# Editing a nanobody against a Solidesulfovibrio response regulator

The starting design is a 113-residue nanobody that sits across helices and adjoining loops of a Solidesulfovibrio response regulator, a protein with CheY-like receiver, AAA-type ATPase and DNA-binding domains.

Target sequence, possibly a single domain: MEHCVNRPKATLCIAERNANIRELLRREFAREGYGVVTAGSGAEVLMRLASPVGVDLLVLDDEIADPDGGSLVPLLTRLYPELAVVLHVYAGADAAGQGLRQVEKGGDFERLKAVVGEVLGAQAQAK

Starting nanobody: DVQLVESGGGLVQPGGSLRLSCAASESISDMLLIAWYRQGPGEQRELVAVILSNGRQTYADSVKGRFTISRDNAKNMVYLLMSNLRPEDTAVYYCNRNGGFPWGQGTQVTVSS

Predicted starting complex, target first:
Amino acid sequence: MEHCVNRPKATLCIAERNANIRELLRREFAREGYGVVTAGSGAEVLMRLASPVGVDLLVLDDEIADPDGGSLVPLLTRLYPELAVVLHVYAGADAAGQGLRQVEKGGDFERLKAVVGEVLGAQAQAK
Amino acid sequence: DVQLVESGGGLVQPGGSLRLSCAASESISDMLLIAWYRQGPGEQRELVAVILSNGRQTYADSVKGRFTISRDNAKNMVYLLMSNLRPEDTAVYYCNRNGGFPWGQGTQVTVSS
């Protein structure tokens, strides 16, 4: 796979507090042909989203939150109303993600990759 | 469209300070995010600092502790106070909402002995 002639099919921001899991996710999605930027905190998410590079979809782990301001989702909805967001959550965590696709954490990332593809596919058709 | 106009750039020696200004054509009170960006010679534009409408500030690692972003809603101004400047801070500086088009002309900062 030659980097000079290939463009990523979309650019993802992967927000995950654990550095080892974050790197595993980066590699999994890069293998799928995505451009990937990563964030380990809510502040880093904002820096990635405000970057000129542009982000098509955010995978947001439920441990990435602003404890003082609560969930990051309401702020992102106001700042980036057209940003696709997929929540990566433990079971039973649905209040912060009203109307957003949620994927429960599991033993592998195949379901997460499938949902990311579905959300991006739907976004492309709406456009 | 809201226009953001940068000013205050110039030539400064290493270790010096400079204050950049960003003047908005409309009220900034409702602008949830305003940010400063920079583009050095032959480089891609990069984010430097973000300020939210609630006053929260976030900085790139390369400028933490040296740069301060602030906003004055009454004057429709956003500022970037740059201290302890280094040659690698040489760039055209831009202010923008959310990193999207359109971009202003920017203001040149040159740090050279």
């Amino acid at each position: 796979m030659e980097h000079c002639v290939n463009r990523p099919k979309a650019t993802l921001c992967i927000a995950e507090r654990n550095a080892n899991i974050r790197e595993l996710l980066r590699r999994e999605f890069a293998r799928e042909g995505y451009g990937v930027v990563t964030a380990g905190s809510g502040a880093e998410v904002l820096m990635r989203l405000a970057s000129p590079v542009g982000v098509d979809l955010l995978v947001l782990d439920d441990e990435i939150a602003d404890p003082d301001g609560g969930s990051l989702v309401p702020l992102l909805t106001r700042l980036y109303p057209e940003l696709a967001v997929v929540l990566h959550v433990y079971a039973g965590a649905d209040a912060a993600g009203q109307g957003l696709r949620q994927v429960e954490k599991g033993g592998d990332f195949e379901r997460l990759k499938a949902v990311v593809g579905e959300v991006l596919g739907a976004q492309a058709q709406a456009k | 469209d809201v226009q953001l106009v940068e000013s205050g750039g110039g030539l400064v020696q290493p270790g010096g300070s400079l204050r950049l200004s960003c003047a908005a054509s409309e009220s900034i009170s409702d602008m949830l995010l305003i940010a400063w960006y920079r583009q050095g010679p032959g480089e891609q534009r990069e984010l430097v600092a973000v300020i939210l409408s609630n006053g929260r500030q976030t900085y790139a690692d390369s400028v933490k502790g040296r740069f301060t972003i602030s906003r004055d809603n009454a004057k429709n101004m956003v500022y970037l106070l740059m201290s302890n400047l280094r040659p690698e801070d040489t760039a055209v500086y831009y202010c923008n909402r959310n990193g999207g088009f359109p971009w202003g002309q920017g203001t040149q900062v040159t740090v050279s002995s």

All structures and changes in binding are computed predictions, not measurements. Numbering is sequential along each chain and follows no antibody scheme.

In the binder's CDR1 loop, Leu32 rests on target Arg78 and Leu79, and Leu33 on target Ala50 and Leu79. In CDR2, Val50 and Thr58 meet target Met47, while Asn98 in CDR3 hydrogen-bonds to the backbone of target Leu79. The framework also takes part: Tyr37 hydrogen-bonds to the backbone of target Ala50, Leu47 covers target Met47 and Ala50, and Tyr37, Arg45 and Trp103 gather around target Pro52. Every edit is made in the binder.

## Leucine 52 to methionine

Binder Leu52, in CDR2, only grazes target Leu46 and Leu75. Against the target, the methionine form is predicted to perform far worse than the starting design, which remains the running best.

No reliable bound structure emerges. The sparse original contacts do not explain so large a loss, though leucine's branched shape may fit better than a longer, more flexible chain.

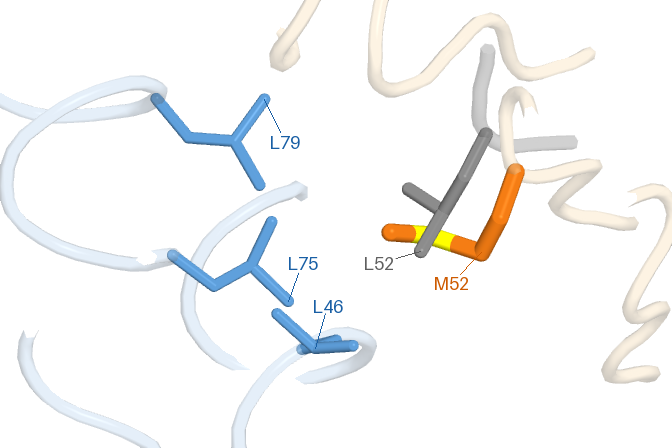
Leucine 52 to methionine near target Leu46, Leu75 and Leu79, with the old side chain gray, the new one orange and target residues blue. The close-ups each come from a single predicted structure, whose polar contacts are dashed; only those that persist from model to model count as bonds in the text.

## Asparagine 54 to threonine and glycine 99 to proline

Binder Asn54 has no steady partner, and Gly99 lightly brushes target Ala50. Judged against the running best, the pair confers improved predicted binding, and both edits are carried forward.

Thr54 hydrogen-bonds to target Asp68, and Pro99 lies against target Ala50 and Pro52. Binder Leu47 also gains contact with target Ser51, and Leu52 with target Leu46. Proline may add nonpolar surface and stiffen CDR3, but neither edit can be credited separately.

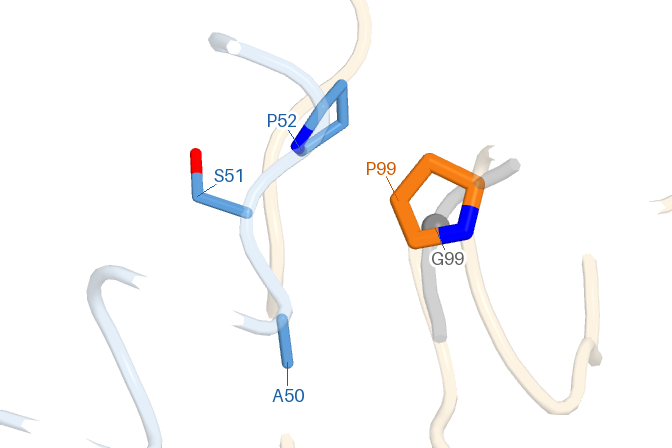
Glycine 99 to proline beside target Ala50, Ser51 and Pro52.

## Leucine 33 to valine, threonine 58 to glycine and tyrosine 59 to arginine

Binder Leu33 contacts target Leu79, Thr58 covers target Ala43 and Met47, and Tyr59 skims that methionine. Predicted affinity after these edits is sharply reduced.

The candidate cannot be placed with confidence. Shortening residues 33 and 58 plausibly removes packing from two nonpolar patches at once.

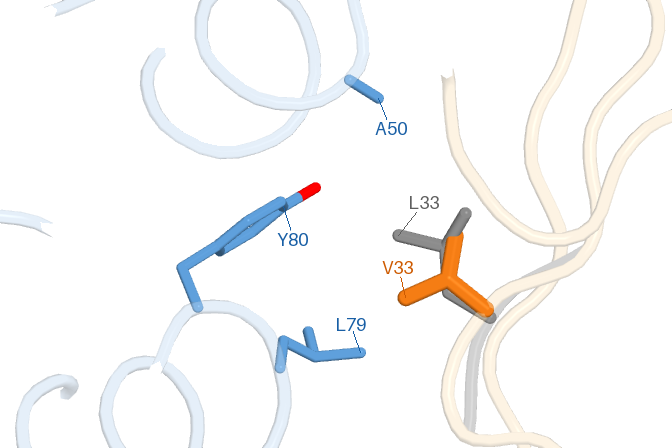
Leucine 33 to valine, overlaid on the earlier pose, with target Ala50, Leu79 and Tyr80.

## Leucine 33 to arginine, threonine 54 to isoleucine and asparagine 98 to serine

Binder Leu33 rests on target Leu79, Thr54 bonds to target Asp68, and Asn98 now only grazes target Leu79 and Tyr80. The computed effect on binding, judged against the running best, is a large reduction.

The bound arrangement is uncertain. Arginine brings charge to a nonpolar patch and isoleucine lacks a hydrogen-bonding hydroxyl, so either could contribute.

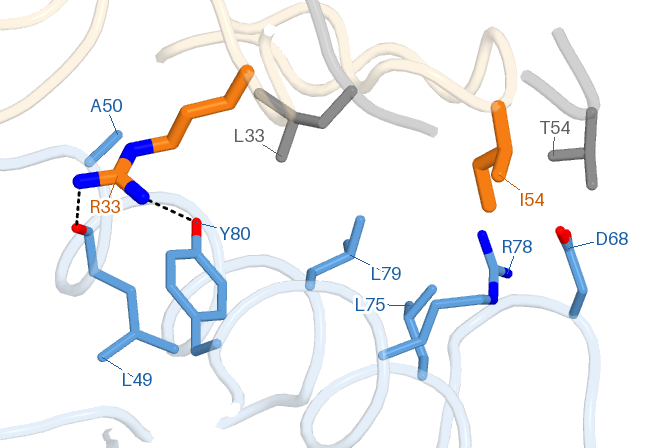
Leucine 33 to arginine and threonine 54 to isoleucine, with target Ala50, Asp68 and Leu79.

## Leucine 32 to arginine and leucine 52 to valine

Binder Leu32 lies against target Arg78 and Leu79, and Leu52 against target Leu46. Modelling estimates that these edits greatly diminish binding.

There is no dependable structure to inspect. Valine may be too short to replace leucine at 52, although the arginine's share of the loss is unknown.

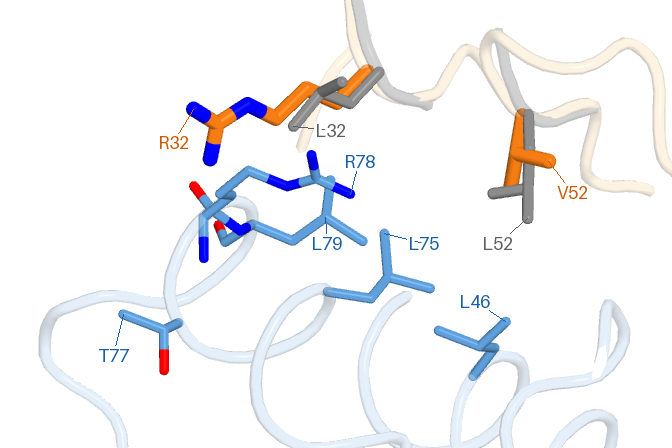
Leucine 32 to arginine and leucine 52 to valine, overlaid on the earlier pose, with target Leu46, Arg78 and Leu79.

## Arginine 56 to phenylalanine, threonine 58 to tryptophan and proline 99 to leucine

Binder Arg56 lies on target Pro67, hydrogen-bonds to its backbone and forms a salt bridge with target Asp68. Thr58 covers target Ala43 and Met47, and Pro99 target Ala50 and Pro52. This candidate is predicted to be destabilizing for binding.

Phe56 moves to target Ala43, Trp58 keeps only target Met47, and Leu99 retains proline's partners. Binder Leu32 loses target Arg78, while Leu33 trades target Leu79 for Leu46 and Ala50. Lost polar bonds and shifted CDR1 packing probably outweigh the added nonpolar surface.

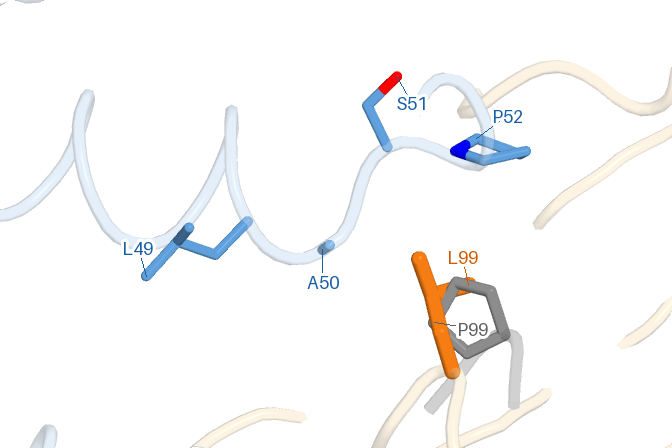
Proline 99 to leucine beside target Leu49, Ala50, Ser51 and Pro52.

## Valine 50 to phenylalanine, leucine 52 to isoleucine and arginine 56 to lysine

Binder Val50 touches target Met47, Leu52 meets target Leu46, and Arg56 holds target Pro67 and Asp68. The edited form is predicted to perform far worse than the running best.

Phe50 reaches target Leu46 and Met47, while Ile52 shifts to target Pro67. Lys56 keeps the Pro67 contacts but misses Asp68, and binder Leu47 loses target Ser51. The edits at 52 and 56 look conservative, yet each gives up a partner, which may explain the loss.

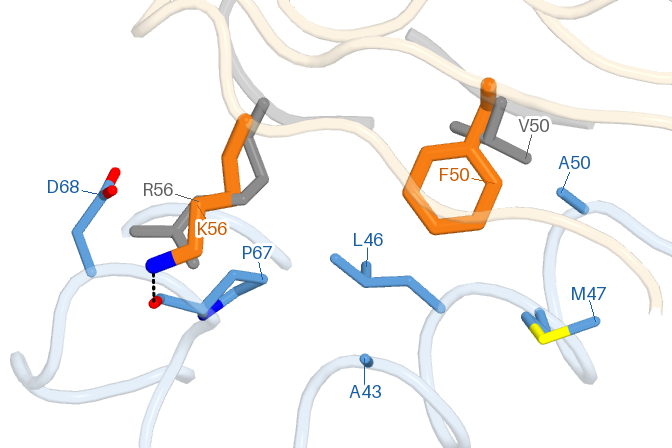
Arginine 56 to lysine and valine 50 to phenylalanine, with target Leu46, Met47, Pro67 and Asp68.

## Leucine 32 to tyrosine, leucine 52 to isoleucine and tyrosine 59 to phenylalanine

Binder Leu32 contacts target Arg78 and Leu79, Leu52 meets target Leu46, and Tyr59 brushes target Met47. Judged against the running best, the combination confers diminished predicted binding.

Tyr32 sits on target Leu75 and Leu79, Phe59 stays marginal, and binder Leu47 loses target Ser51. Ile52 again leaves target Leu46 for Pro67, suggesting that where this side chain branches matters.

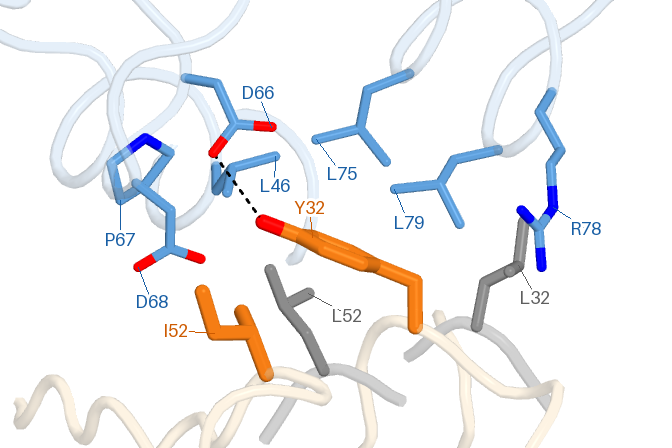
Leucine 32 to tyrosine and leucine 52 to isoleucine, with target Leu46, Pro67, Leu75, Arg78 and Leu79.

## Leucine 32 to glutamine and leucine 33 to aspartate

Both binder leucines touch target Leu79, and Leu32 also reaches target Arg78. Expected affinity after these edits is greatly reduced.

Modelling finds no convincing placement. Two polar groups probably cover target Leu79 poorly, especially as burying aspartate's charge is costly.

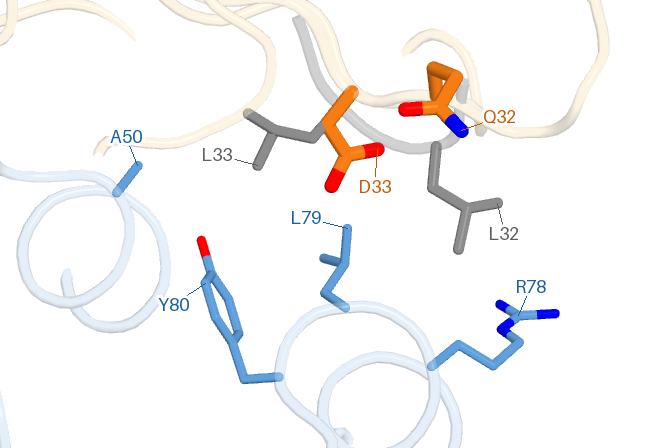
Leucine 32 to glutamine and leucine 33 to aspartate, overlaid on the earlier pose, with target Ala50, Arg78 and Leu79.

## Tyrosine 59 to threonine

Binder Tyr59 makes only glancing contact with target Met47. The predicted effect of threonine on binding is roughly neutral, and the edit is not kept.

Thr59 touches the same residue just as lightly, so the aromatic ring appears to contribute little.

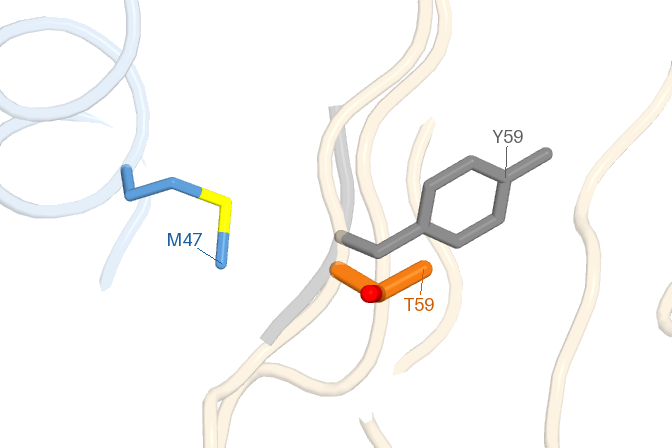
Tyrosine 59 to threonine near target Met47.

## Leucine 32 to glutamine and leucine 52 to phenylalanine

Binder Leu32 rests on target Arg78 and Leu79, and Leu52 on target Leu46. Modelling estimates that the pair severely diminishes binding.

No trustworthy complex results. The ring may crowd the space at 52, but glutamine at 32 also appears in an earlier large loss and could share responsibility.

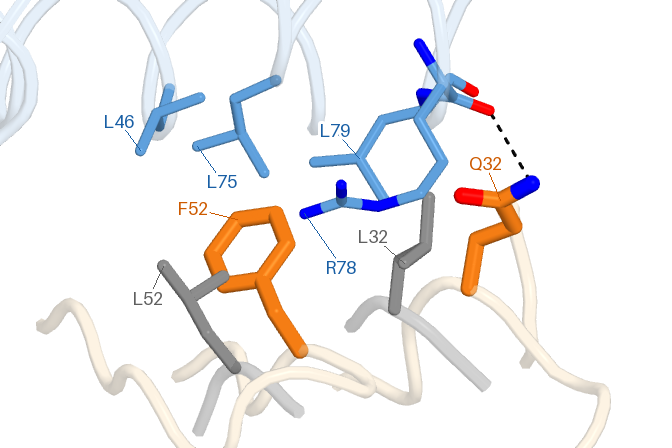
Leucine 32 to glutamine and leucine 52 to phenylalanine, with target Leu46, Leu75, Arg78 and Leu79.

## Arginine 56 to threonine

Binder Arg56 engages target Pro67 through packing and a backbone hydrogen bond, and pairs with the charge of target Asp68. The edit is predicted to be stabilizing for binding, and it joins Thr54 and Pro99 in the running best.

Thr56 replaces those contacts with a hydrogen bond to target Asp68, so the salt bridge is dispensable. A short side chain may reach this loop at less cost in lost flexibility, though the contacts alone do not explain the gain.

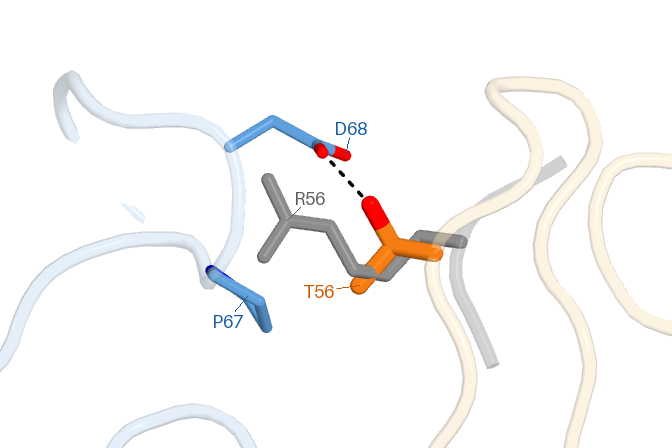
Arginine 56 to threonine beside target Pro67 and Asp68.

## Leucine 32 to lysine, serine 53 to aspartate and threonine 58 to valine

Binder Leu32 contacts target Arg78 and Leu79, Ser53 has no consistent partner, and Thr58 covers target Ala43 and Met47. This form is predicted to perform better than the running best, and all three edits are carried forward.

Asp53 forms a salt bridge with target Arg78, while Lys32 and Val58 keep their predecessors' partners. Binder Leu52 moves from target Leu46 to Leu75 and Leu79, and Thr56 gains target Pro67. Binder Val50 loses target Met47, and Thr54 its bond to target Asp68. The new charge pair is a plausible contributor, as is valine's nonpolar match to its patch, but no candidate isolates either.

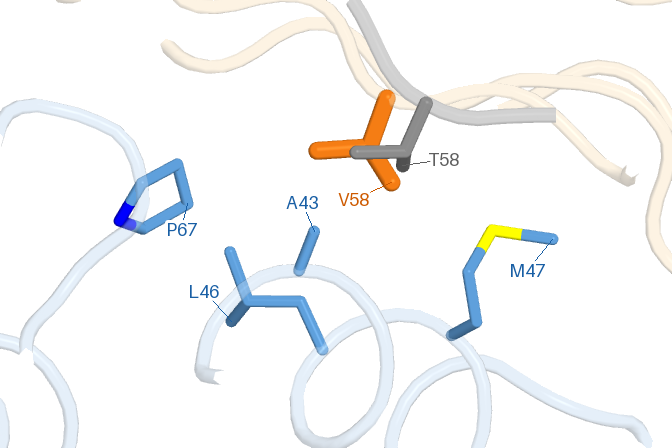
Threonine 58 to valine with target Ala43, Leu46, Met47 and Pro67.

## Lysine 32 to glycine, aspartate 53 to glutamate and threonine 56 to histidine

Binder Lys32 lies along target Arg78 and Leu79, and Asp53 pairs with that arginine. Thr56 touches target Pro67 and hydrogen-bonds to target Asp68. Judged against the running best, these edits confer much weaker predicted binding.

Glu53 preserves the salt bridge, but Gly32 scarcely reaches target Leu79 and His56 keeps only target Pro67. Binder Leu52 returns from target Leu75 and Leu79 to Leu46, and Thr54 regains target Asp68. The loss likely reflects missing packing at 32 and the missing bond at 56.

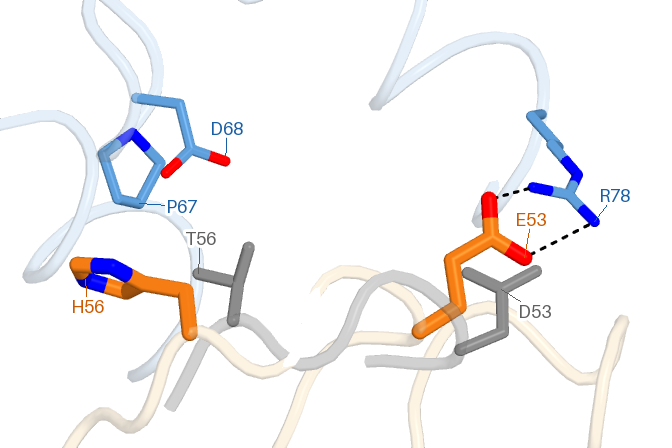
Threonine 56 to histidine and aspartate 53 to glutamate, with target Pro67, Asp68 and Arg78.

## Aspartate 53 to glycine and valine 58 to lysine

Binder Asp53 pairs with target Arg78, and Val58 sits on target Ala43 and Met47. Computed affinity after these edits is steeply reduced.

The placement is unresolved. Glycine cannot form the salt bridge and lysine brings charge to a nonpolar patch, so both may hurt.

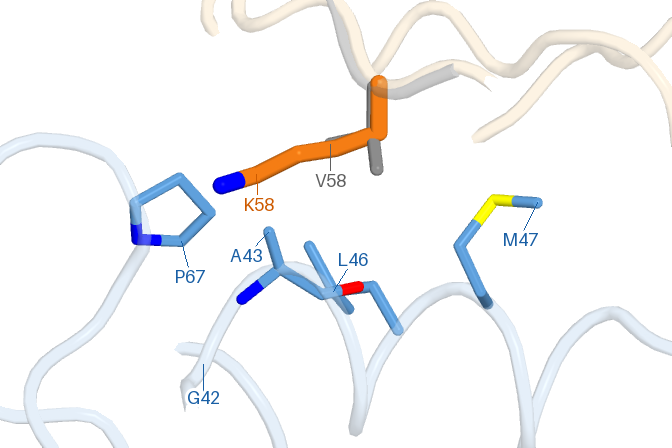
Valine 58 to lysine, overlaid on the earlier pose, with target Ala43, Leu46 and Met47.

## Leucine 52 to histidine, threonine 54 to arginine and threonine 56 to isoleucine

Binder Leu52 contacts target Leu75 and Leu79, Thr54 grazes target Arg78, and Thr56 holds target Pro67 and Asp68. The predicted effect on binding is a large reduction, so the running best stands.

Without a credible structure, the reasons are tentative. Histidine puts polarity against leucines, arginine may repel target Arg78, and isoleucine's side chain cannot hydrogen-bond to target Asp68.

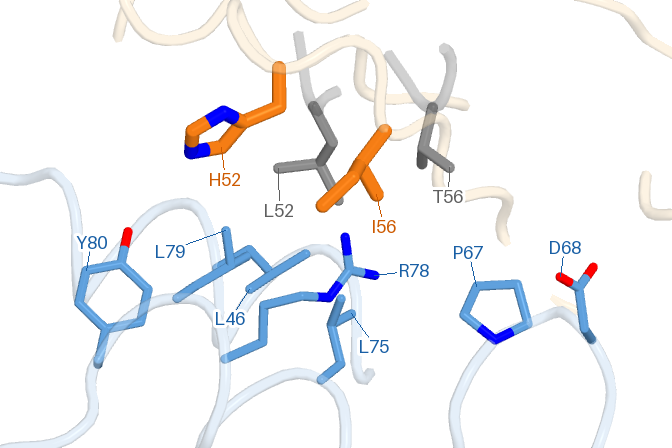
Threonine 56 to isoleucine and leucine 52 to histidine, with target Pro67, Asp68, Leu75 and Leu79.

## The final design and what the target favors

The best design overall carries leucine 32 to lysine, serine 53 to aspartate, asparagine 54 to threonine, arginine 56 to threonine, threonine 58 to valine and glycine 99 to proline. It is predicted to bind far better than the start, with a confidently modelled interface.

Final sequence: DVQLVESGGGLVQPGGSLRLSCAASESISDMKLIAWYRQGPGEQRELVAVILDTGTQVYADSVKGRFTISRDNAKNMVYLLMSNLRPEDTAVYYCNRNPGFPWGQGTQVTVSS

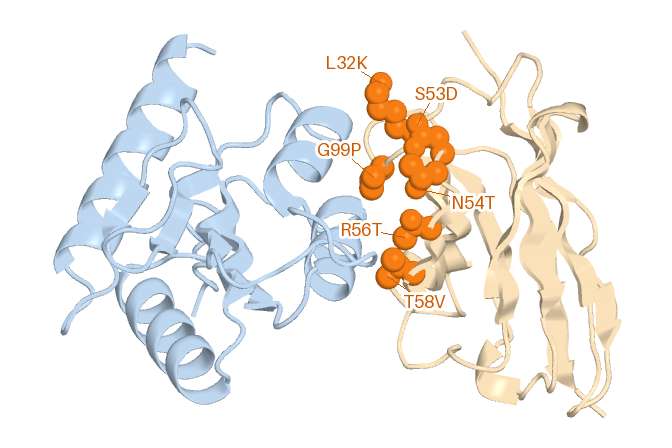
The final complex, with the target pale blue, the binder pale orange and side chains that differ from the start as orange spheres.

The predictions favor moderately sized nonpolar side chains on the binder: Leu33 at target Ala50, Leu52 at target Leu75 and Leu79, Val58 at target Ala43 and Met47, and Pro99 at target Ala50 and Pro52. Binder position 32 suits leucine or lysine, whose carbon chains can lie along target Arg78 and Leu79. Framework Tyr37, Arg45 and Leu47 also carry the interface, though alternatives are untested.

For polar contacts, they favor an acid at binder position 53 facing target Arg78, and a small hydrogen-bond donor at 56 facing target Asp68. Binder Thr54 and Tyr59 end up peripheral.

They disfavor replacing binder Leu52, even with similar residues, along with shortening or charging 33, placing glycine or glutamine at 32, losing the polar bond from 56, and placing glycine, lysine or tryptophan at 58. Only positions 52, 56 and 59 are tested by single edits, so the other preferences are inferred from combinations.